Engineer: The target is the hypervirulence associated protein TUDOR domain-containing protein from a Bacteroidota bacterium: MSKLKKGDFVKWLFGDSPKYQIIATKEEPHVTEEGEHIKVEEGHDFLIVQTPIEDGKFGGFQHVPAQHLEYIN

The starting nanobody, numbered sequentially along its chain, is: QVKLEESGGGLVQAGRSLRLSCAASEHLSSFKAMGWFRQAPGKERESVAVIMIGEGSTSYADSVKGRFTISRDNAKKTLYLQMNSLKPEDTAVYYCAASGKVRGRGPSWGQGTQVTVSS

The two are predicted to dock like this:
């Protein structure tokens, strides 16, 4: 099984969306349209966002350890 | 349907402690993970602390590391969040959540309990 990487689609244990997308790793921060660099928090592996980005309980970025995610294509 | 009921919230001075409880309607081993989430006015709900029920591993938001501790009591079917050294920034509604093991079951959420930390 390949390691999870930026751009991969995942299911998140606590998500209210059928899929989320990895937008950052420890090695590759997310850069917003405004140029802000968002780094993954210590003790976490990925930054994820609801896909598509819509209103919901978790409309913002979420920091998660790999074990909270399940790969989906 | 799984029911989760939070308690222990309230108004507290900065620097003090609170312990939140979350009583589940079924044995905790039926879940893959449980956690505490919070939502401050005008902000998105965020993860605070999560425990994987089988293996017991935990994760915490940076903002609470060293101050908050997630734990559980399997016999009482209860999840806890010990919140020490509270700050005004911790003011939020705190939600308990439980994620099922697999097979299309979404997470279950409690109703929330208000925590207000005054200066």
């Amino acid at each position: 099984m390949s390691k999870l990487k930026k751009g991969d689609f995942v299911k998140w244990l606590f998500g209210d969306s059928p899929k989320y997308q990895i937008i950052a790793t420890k090695e590759e921060p997310h850069v917003t349209e405004e140029g802000e660099h968002i780094k993954v928090e210590e003790g976490h592996d990925f930054l994820i966002v609801q896909t598509p980005i819509e209103d919901g309980k978790f409309g913002g970025f979420q920091h998660v350890p790999a074990q909270h995610l399940e790969y989906i294509n | 349907q799984v029911k989760l009921e939070e308690s222990g919230g309230g108004l507290v001075q900065a620097g003090r402690s609170l312990r939140l409880s979350c009583a589940a309607s079924e044995h905790l081993s039926s879940f893959k993970a449980m956690g505490w989430f919070r939502q401050a006015p005008g902000k998105e709900r965020e993860s605070v602390a999560v425990i994987m029920i089988g293996e017991g591993s935990t994760s915490y938001a940076d903002s609470v590391k060293g101050r908050f501790t997630i734990s559980r009591d399997n016999a009482k079917k209860t999840l806890y969040l010990q919140m020490n050294s509270l700050k005004p920034e911790d003011t939020a509604v705190y939600y308990c959540a439980a994620s099922g093991k697999v097979r299309g079951r979404g997470p279950s959420w409690g109703q929330g309990t208000q925590v207000t930390v005054s200066s």

Analyst: All structures and binding outcomes here are computed predictions, not measurements.

Engineer: Would the Met52Tyr + Glu55Pro candidate be predicted to bind less well than the starting design, our first baseline?

Analyst: Yes, far less well, the predictions say. Both positions are in the binder's CDR2, where Met52 rests against target Leu13 and Glu55 makes no consistent contact. The candidate has no reliable docked arrangement. Tyrosine could crowd the interface or proline could distort the loop, but their effects can't be separated.

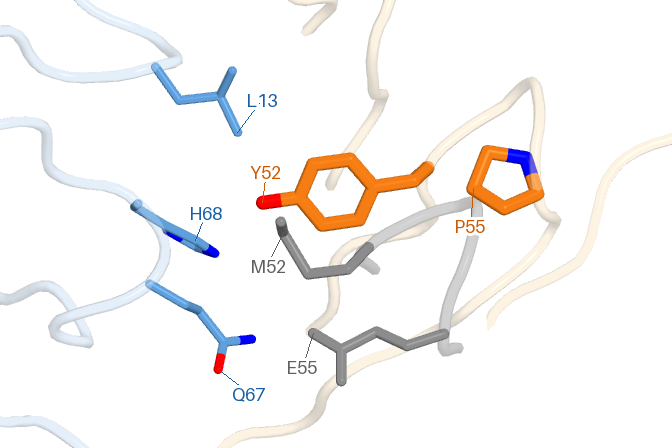
Met52Tyr + Glu55Pro near target Leu13, Gln67 and His68, with old side chains gray, new ones orange and target residues blue. Dashes in these pictures mark polar contacts in a single prediction; the discussion ignores those that don't recur across predictions.

Engineer: Is it true that Ser57Phe would leave computed binding unaffected?

Analyst: No, predicted binding drops sharply. This CDR2 serine only grazes target Gln67, and with phenylalanine the complex can't be placed with confidence. A large, oily ring may be a poor match for that polar neighbor.

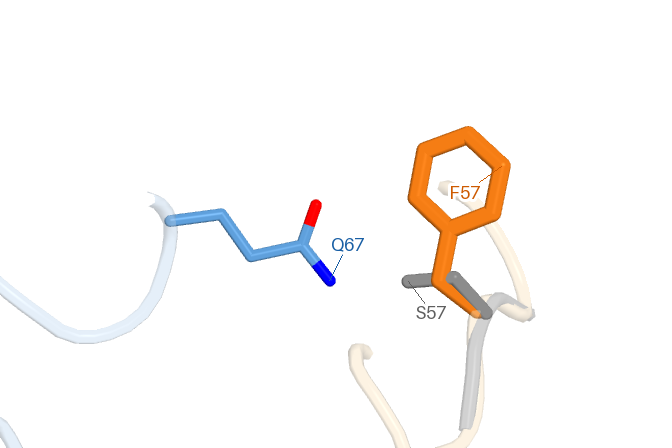
Ser57Phe laid onto the earlier design's pose, beside target Gln67.

Engineer: Would one anticipate a lower predicted affinity from Val50Tyr + Ser59Leu?

Analyst: No, better binding is predicted, and this becomes the baseline. In CDR2, Tyr50 keeps valine's contacts with target Phe14 and His68 and also reaches Pro65. Where Ser59 only brushed the target, Leu59 settles against its Gly43, His44 and Pro65. Binder Met52 loses target Leu13, but the larger side chains plausibly compensate by burying more surface. The credit belongs to the pair.

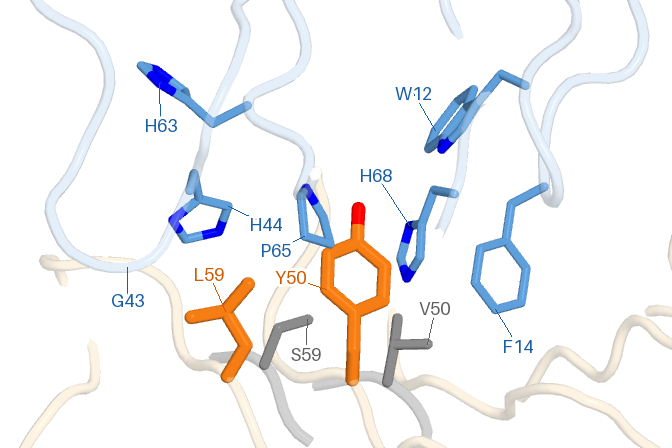
Val50Tyr + Ser59Leu among target Phe14, Gly43, His44, Pro65 and His68.

Engineer: Can Leu59Ser + Gly100Arg out-bind the baseline in the predictions?

Analyst: No, it is predicted to fall far short, with no dependable binding mode. Serine gives up the leucine that covers target Gly43, His44 and Pro65. Arginine adds bulk and charge at a CDR3 position that had no stable contact. Either could be responsible.

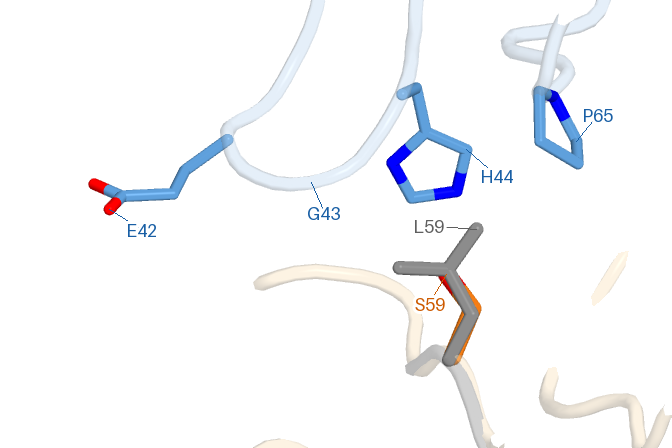
Leu59Ser laid onto the earlier design's pose, near target Glu42, Gly43, His44 and Pro65.

Engineer: Would Met34Phe + Tyr50Asn be expected to bind less well than the baseline?

Analyst: Yes, less well by prediction. Binder position 34, in CDR1, hardly meets target Phe14 with either side chain. Asn50 keeps target His68 but loses Phe14 and Pro65. Losing the tyrosine's broad ring is a likely cause, though Phe34 could also disturb the nanobody's own packing.

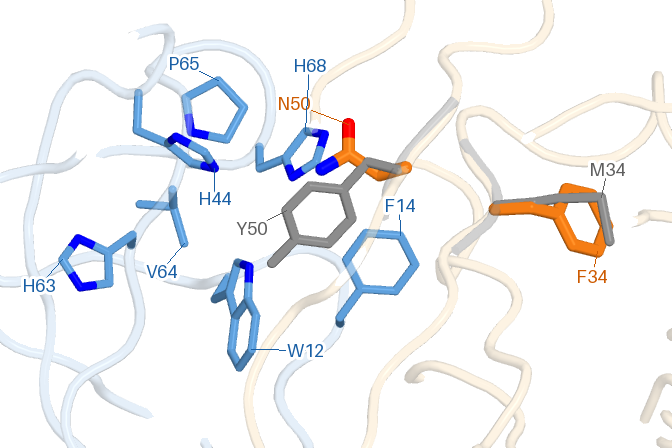
Met34Phe + Tyr50Asn with target Trp12, Phe14, Pro65 and His68.

Engineer: Would Leu59Arg leave predicted binding unaffected?

Analyst: No, computed binding falls steeply. Leucine's contacts with target Gly43, His44 and Pro65 give way to an uncertain docking. Target Glu42 is nearby, so a positive charge might seem attractive, but this patch appears to prefer a compact nonpolar side chain.

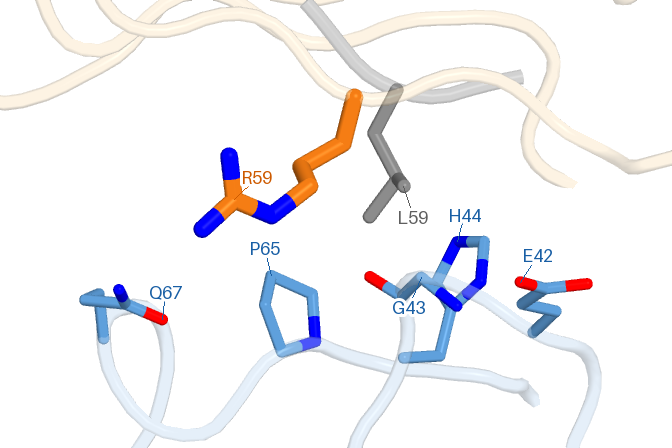
Leu59Arg near target Glu42, Gly43, His44 and Pro65.

Engineer: Should we expect Ser99Gly to bind less well than the baseline?

Analyst: No, better binding is expected, and the change is kept. In CDR3, Ser99 lies against target Leu13 and Phe14 and hydrogen-bonds to the Leu13 backbone. Glycine loses that bond and only skims both residues. The contacts don't explain the gain; perhaps the loop sits more comfortably without a polar side chain there.

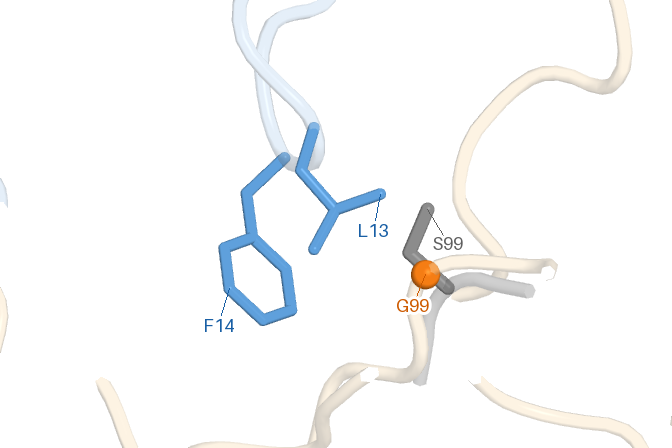
Ser99Gly beside target Leu13 and Phe14.

Engineer: Can Ala33Gln out-bind the baseline, as modelled?

Analyst: No, it falls well short in the predictions. The methyl group of Ala33, in CDR1, sits against target Phe14, and glutamine leaves no trustworthy pose. I infer that a longer, polar side chain fits badly beside that ring.

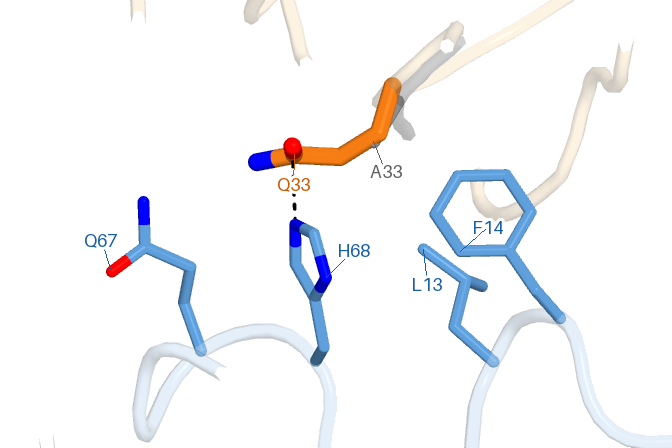
Ala33Gln near target Leu13, Phe14, Gln67 and His68.

Engineer: Would the Gly99Ala candidate be expected to bind less well than the baseline?

Analyst: No, it is predicted to bind about as well. Alanine turns glycine's faint contact with target Leu13 and Phe14 into real packing, so there seems to be room for a methyl group. It brings no clear advantage, and Gly99 stays.

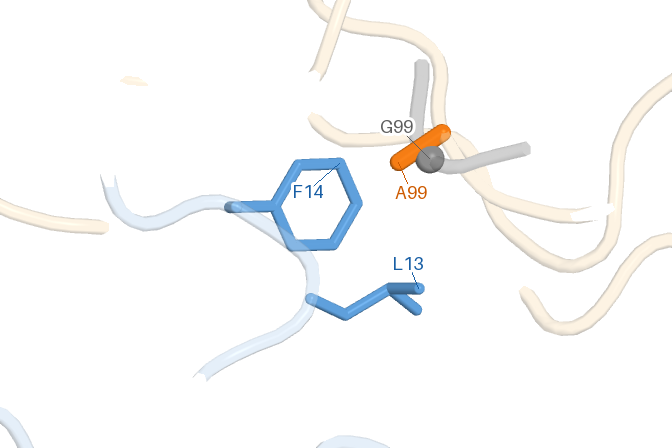
Gly99Ala beside target Leu13 and Phe14.

Engineer: Is it true that Gly100Ala would make no difference to modelled binding?

Analyst: No, predicted binding rises, and Ala100 joins the baseline. Both glycine and alanine make only marginal contact with target Leu13, so the contacts offer no explanation. Alanine restricts backbone motion, which might steady CDR3 in a useful shape.

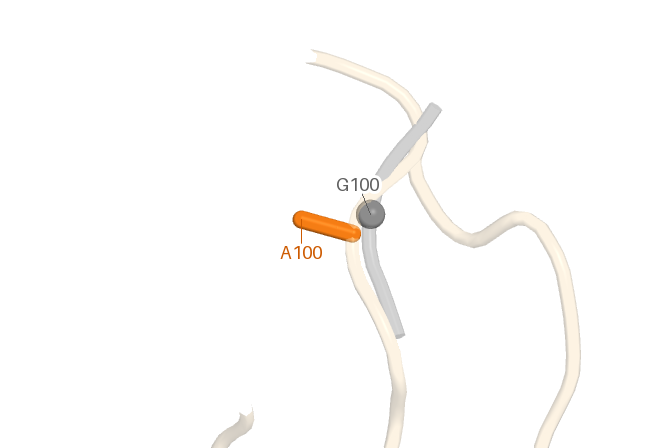
Gly100Ala, with no target residue close enough to be drawn.

Engineer: Would one anticipate a lower computed affinity from Leu59Asp + Ala100Leu?

Analyst: Yes, the predicted affinity is much lower, and no convincing pose emerges. Aspartate replaces the nonpolar cover over target Gly43, His44 and Pro65 with a negative charge near target Glu42, which may repel it. Leucine also enlarges a binder position that only grazed target Leu13, so the blame can't be assigned.

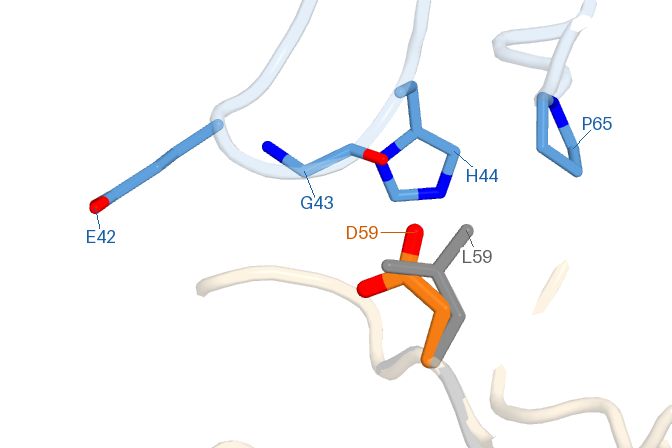
Leu59Asp laid onto the earlier design's pose, near target Glu42, Gly43, His44 and Pro65.

Engineer: Can Gly99Ile be expected to out-bind the baseline?

Analyst: No, its modelled binding is far worse. Isoleucine presses on target Leu13 and Phe14 more than glycine does, and binder Arg45 gains a backbone hydrogen bond with target Lys57. But binder Lys32 loses the baseline's hydrogen bond to the target Gln67 backbone, and binder Tyr50 leaves target Pro65. The branched side chain seems to push the partners out of register.

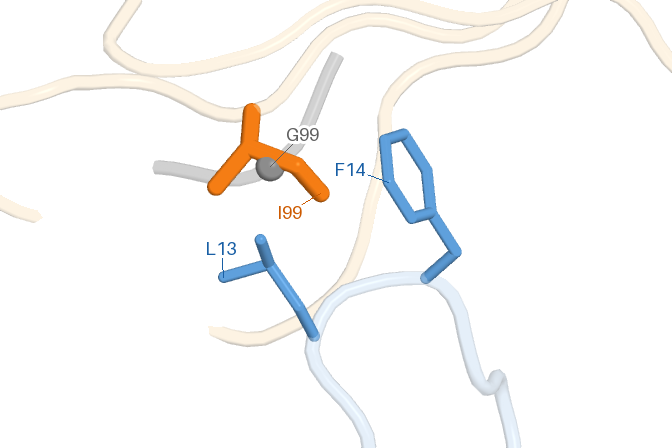
Gly99Ile beside target Leu13 and Phe14.

Engineer: Would Tyr50Phe + Ala97Val be predicted to bind less well than the baseline?

Analyst: Yes, much less well, according to the predictions. Phe50 retains target Phe14 and His68 but misses Pro65, while Val97 in CDR3 contacts target Phe14 as alanine did. Binder Ala33 loses target Phe14, and binder Asp62 loses its backbone hydrogen bond with target Glu41. The missing hydroxyl, the added bulk or both may shift the fit.

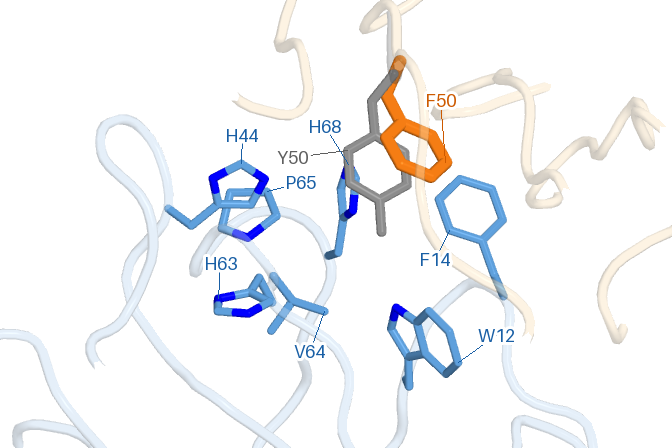
Tyr50Phe with target Trp12, Phe14, Pro65 and His68.

Engineer: Is it true that Gly35Met + Leu59Ser would leave computed binding unaffected?

Analyst: No, a large drop is predicted. Gly35 in CDR1 scarcely meets target Phe14, whereas methionine reaches target Trp12, Phe14 and Phe58. Yet the binder's framework Phe37 loses Trp12 and Phe14, as though displaced. Ser59 loses target Pro65 and only brushes Gly43 and His44. New contacts elsewhere, including binder Tyr50 with target His44, don't rescue the pair.

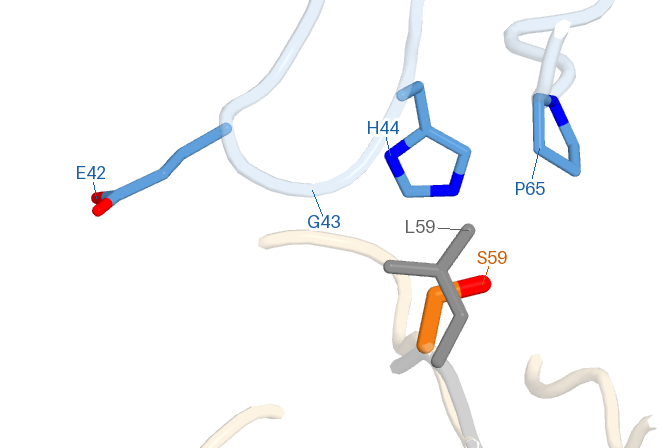
Leu59Ser near target Glu42, Gly43, His44 and Pro65.

Engineer: Would one expect Gly99Leu to bind less well than the baseline?

Analyst: Yes, it is predicted to bind far more weakly. Leucine fills in against target Leu13 and Phe14, but CDR1 pays for it. Binder Lys32 loses target Leu13 and its bond to the Gln67 backbone, and binder Ala33 loses target Phe14. As with isoleucine, a large side chain here seems to cost more than it adds.

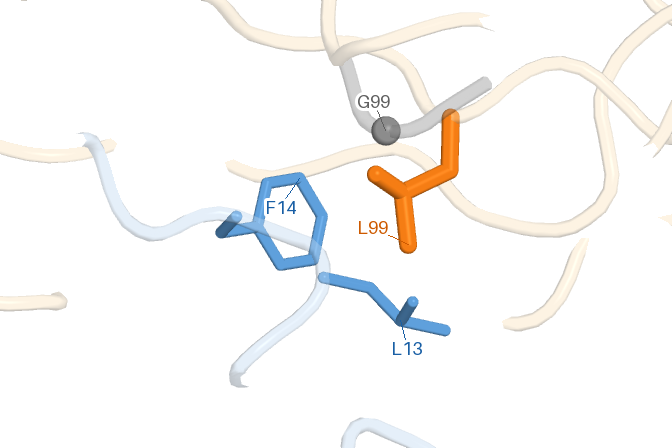
Gly99Leu beside target Leu13 and Phe14.

Engineer: Can Tyr50His + Leu59Thr out-bind the baseline, as modelled?

Analyst: No, it is predicted to fall short. His50 holds target Phe14 and His68 but not Pro65, while Thr59 holds target Pro65 but not Gly43 or His44. Binder Glu44 also loses target Gly60. Both replacements are smaller and more polar, and together they probably cover this surface less fully.

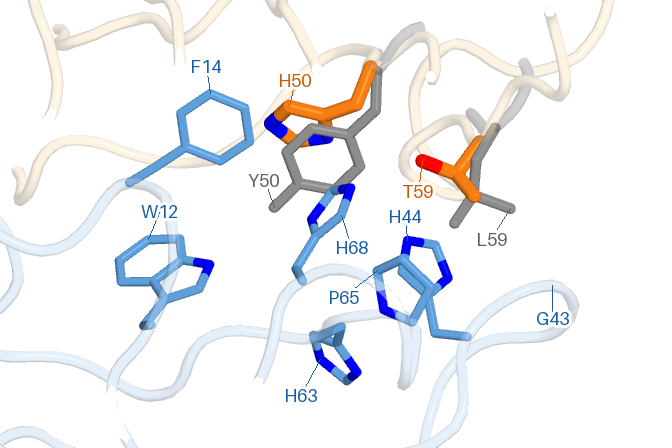
Tyr50His + Leu59Thr among target Phe14, Gly43, His44, Pro65 and His68.

Engineer: Would Ala33Leu + Pro107Asn be expected to bind less well than the baseline?

Analyst: Yes, far less well in the predictions. Leu33 extends alanine's contact with target Phe14 to Leu13 and His68. In CDR3, Asn107 trades proline's packing on target Phe14 for a hydrogen bond to the Gly15 backbone. Binder Tyr50 and Trp109 gain bonds to the target backbone at His63 and Phe14, while binder Lys32 and Lys65 lose theirs to target Gln67 and Glu42. This suggests a shifted, poorer fit, which neither change can be singled out for.

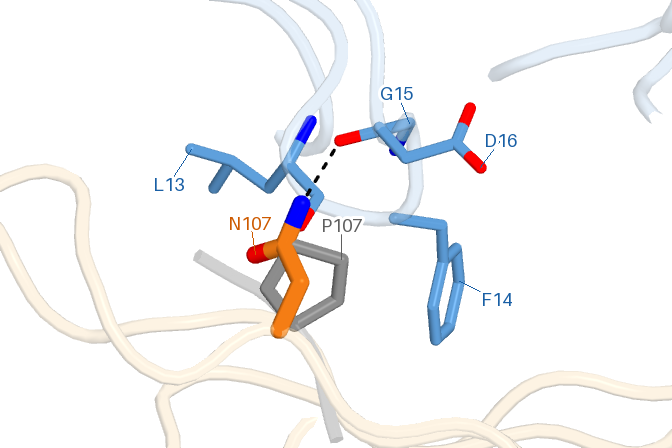
Pro107Asn near target Leu13, Phe14, Gly15 and Asp16.

Engineer: Would Pro107His leave modelled binding unaffected?

Analyst: No, predicted binding drops. Histidine keeps proline's contact with target Phe14 and adds Gly15 and Asp16, but binder Ala33 loses Phe14. Proline's compact, rigid ring may be better at keeping that phenylalanine seated.

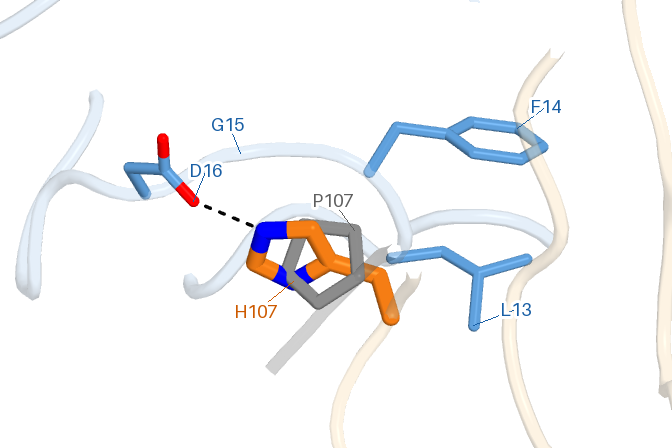
Pro107His near target Leu13, Phe14, Gly15 and Asp16.

Engineer: Which design is best overall?

Analyst: The one carrying Val50Tyr + Ser59Leu + Ser99Gly + Gly100Ala. It is predicted to bind far better than the start, with moderate confidence in the interface. Its sequence is: QVKLEESGGGLVQAGRSLRLSCAASEHLSSFKAMGWFRQAPGKERESVAYIMIGEGSTLYADSVKGRFTISRDNAKKTLYLQMNSLKPEDTAVYYCAAGAKVRGRGPSWGQGTQVTVSS

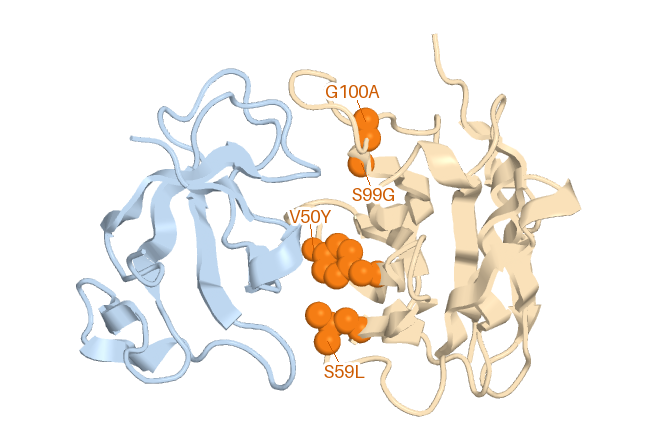
The final complex, with the target pale blue, the binder pale orange and side chains that differ from the start as orange spheres.

Engineer: What does this target want from a binder?

Analyst: The predictions favor a close, largely nonpolar fit around the target's loop residue Phe14, supplied by binder Ala33, Phe37, Tyr50, Ala97 and Pro107. In CDR2 they favor tyrosine at 50, spanning target Phe14, Pro65 and His68, together with leucine at 59 over target Gly43, His44 and Pro65. In CDR3 they favor glycine or alanine at 99 and alanine at 100.

Around that core, binder Arg45 and Trp109 lie against target Phe58. Binder Lys32, Glu44 and Lys65 hydrogen-bond to the target backbone at Gln67, Gly59 and Glu42, respectively, though no candidate changes these binder residues.

The predictions disfavor large side chains at binder position 99, glutamine at 33, phenylalanine at 57, arginine at 59 and histidine at 107. Enlarging binder positions 35 or 97, or replacing Tyr50, also fares badly, but only paired changes speak to that. Above all, they argue against adding bulk around target Phe14 just to gain contacts, because the new ones often come at the expense of those already there.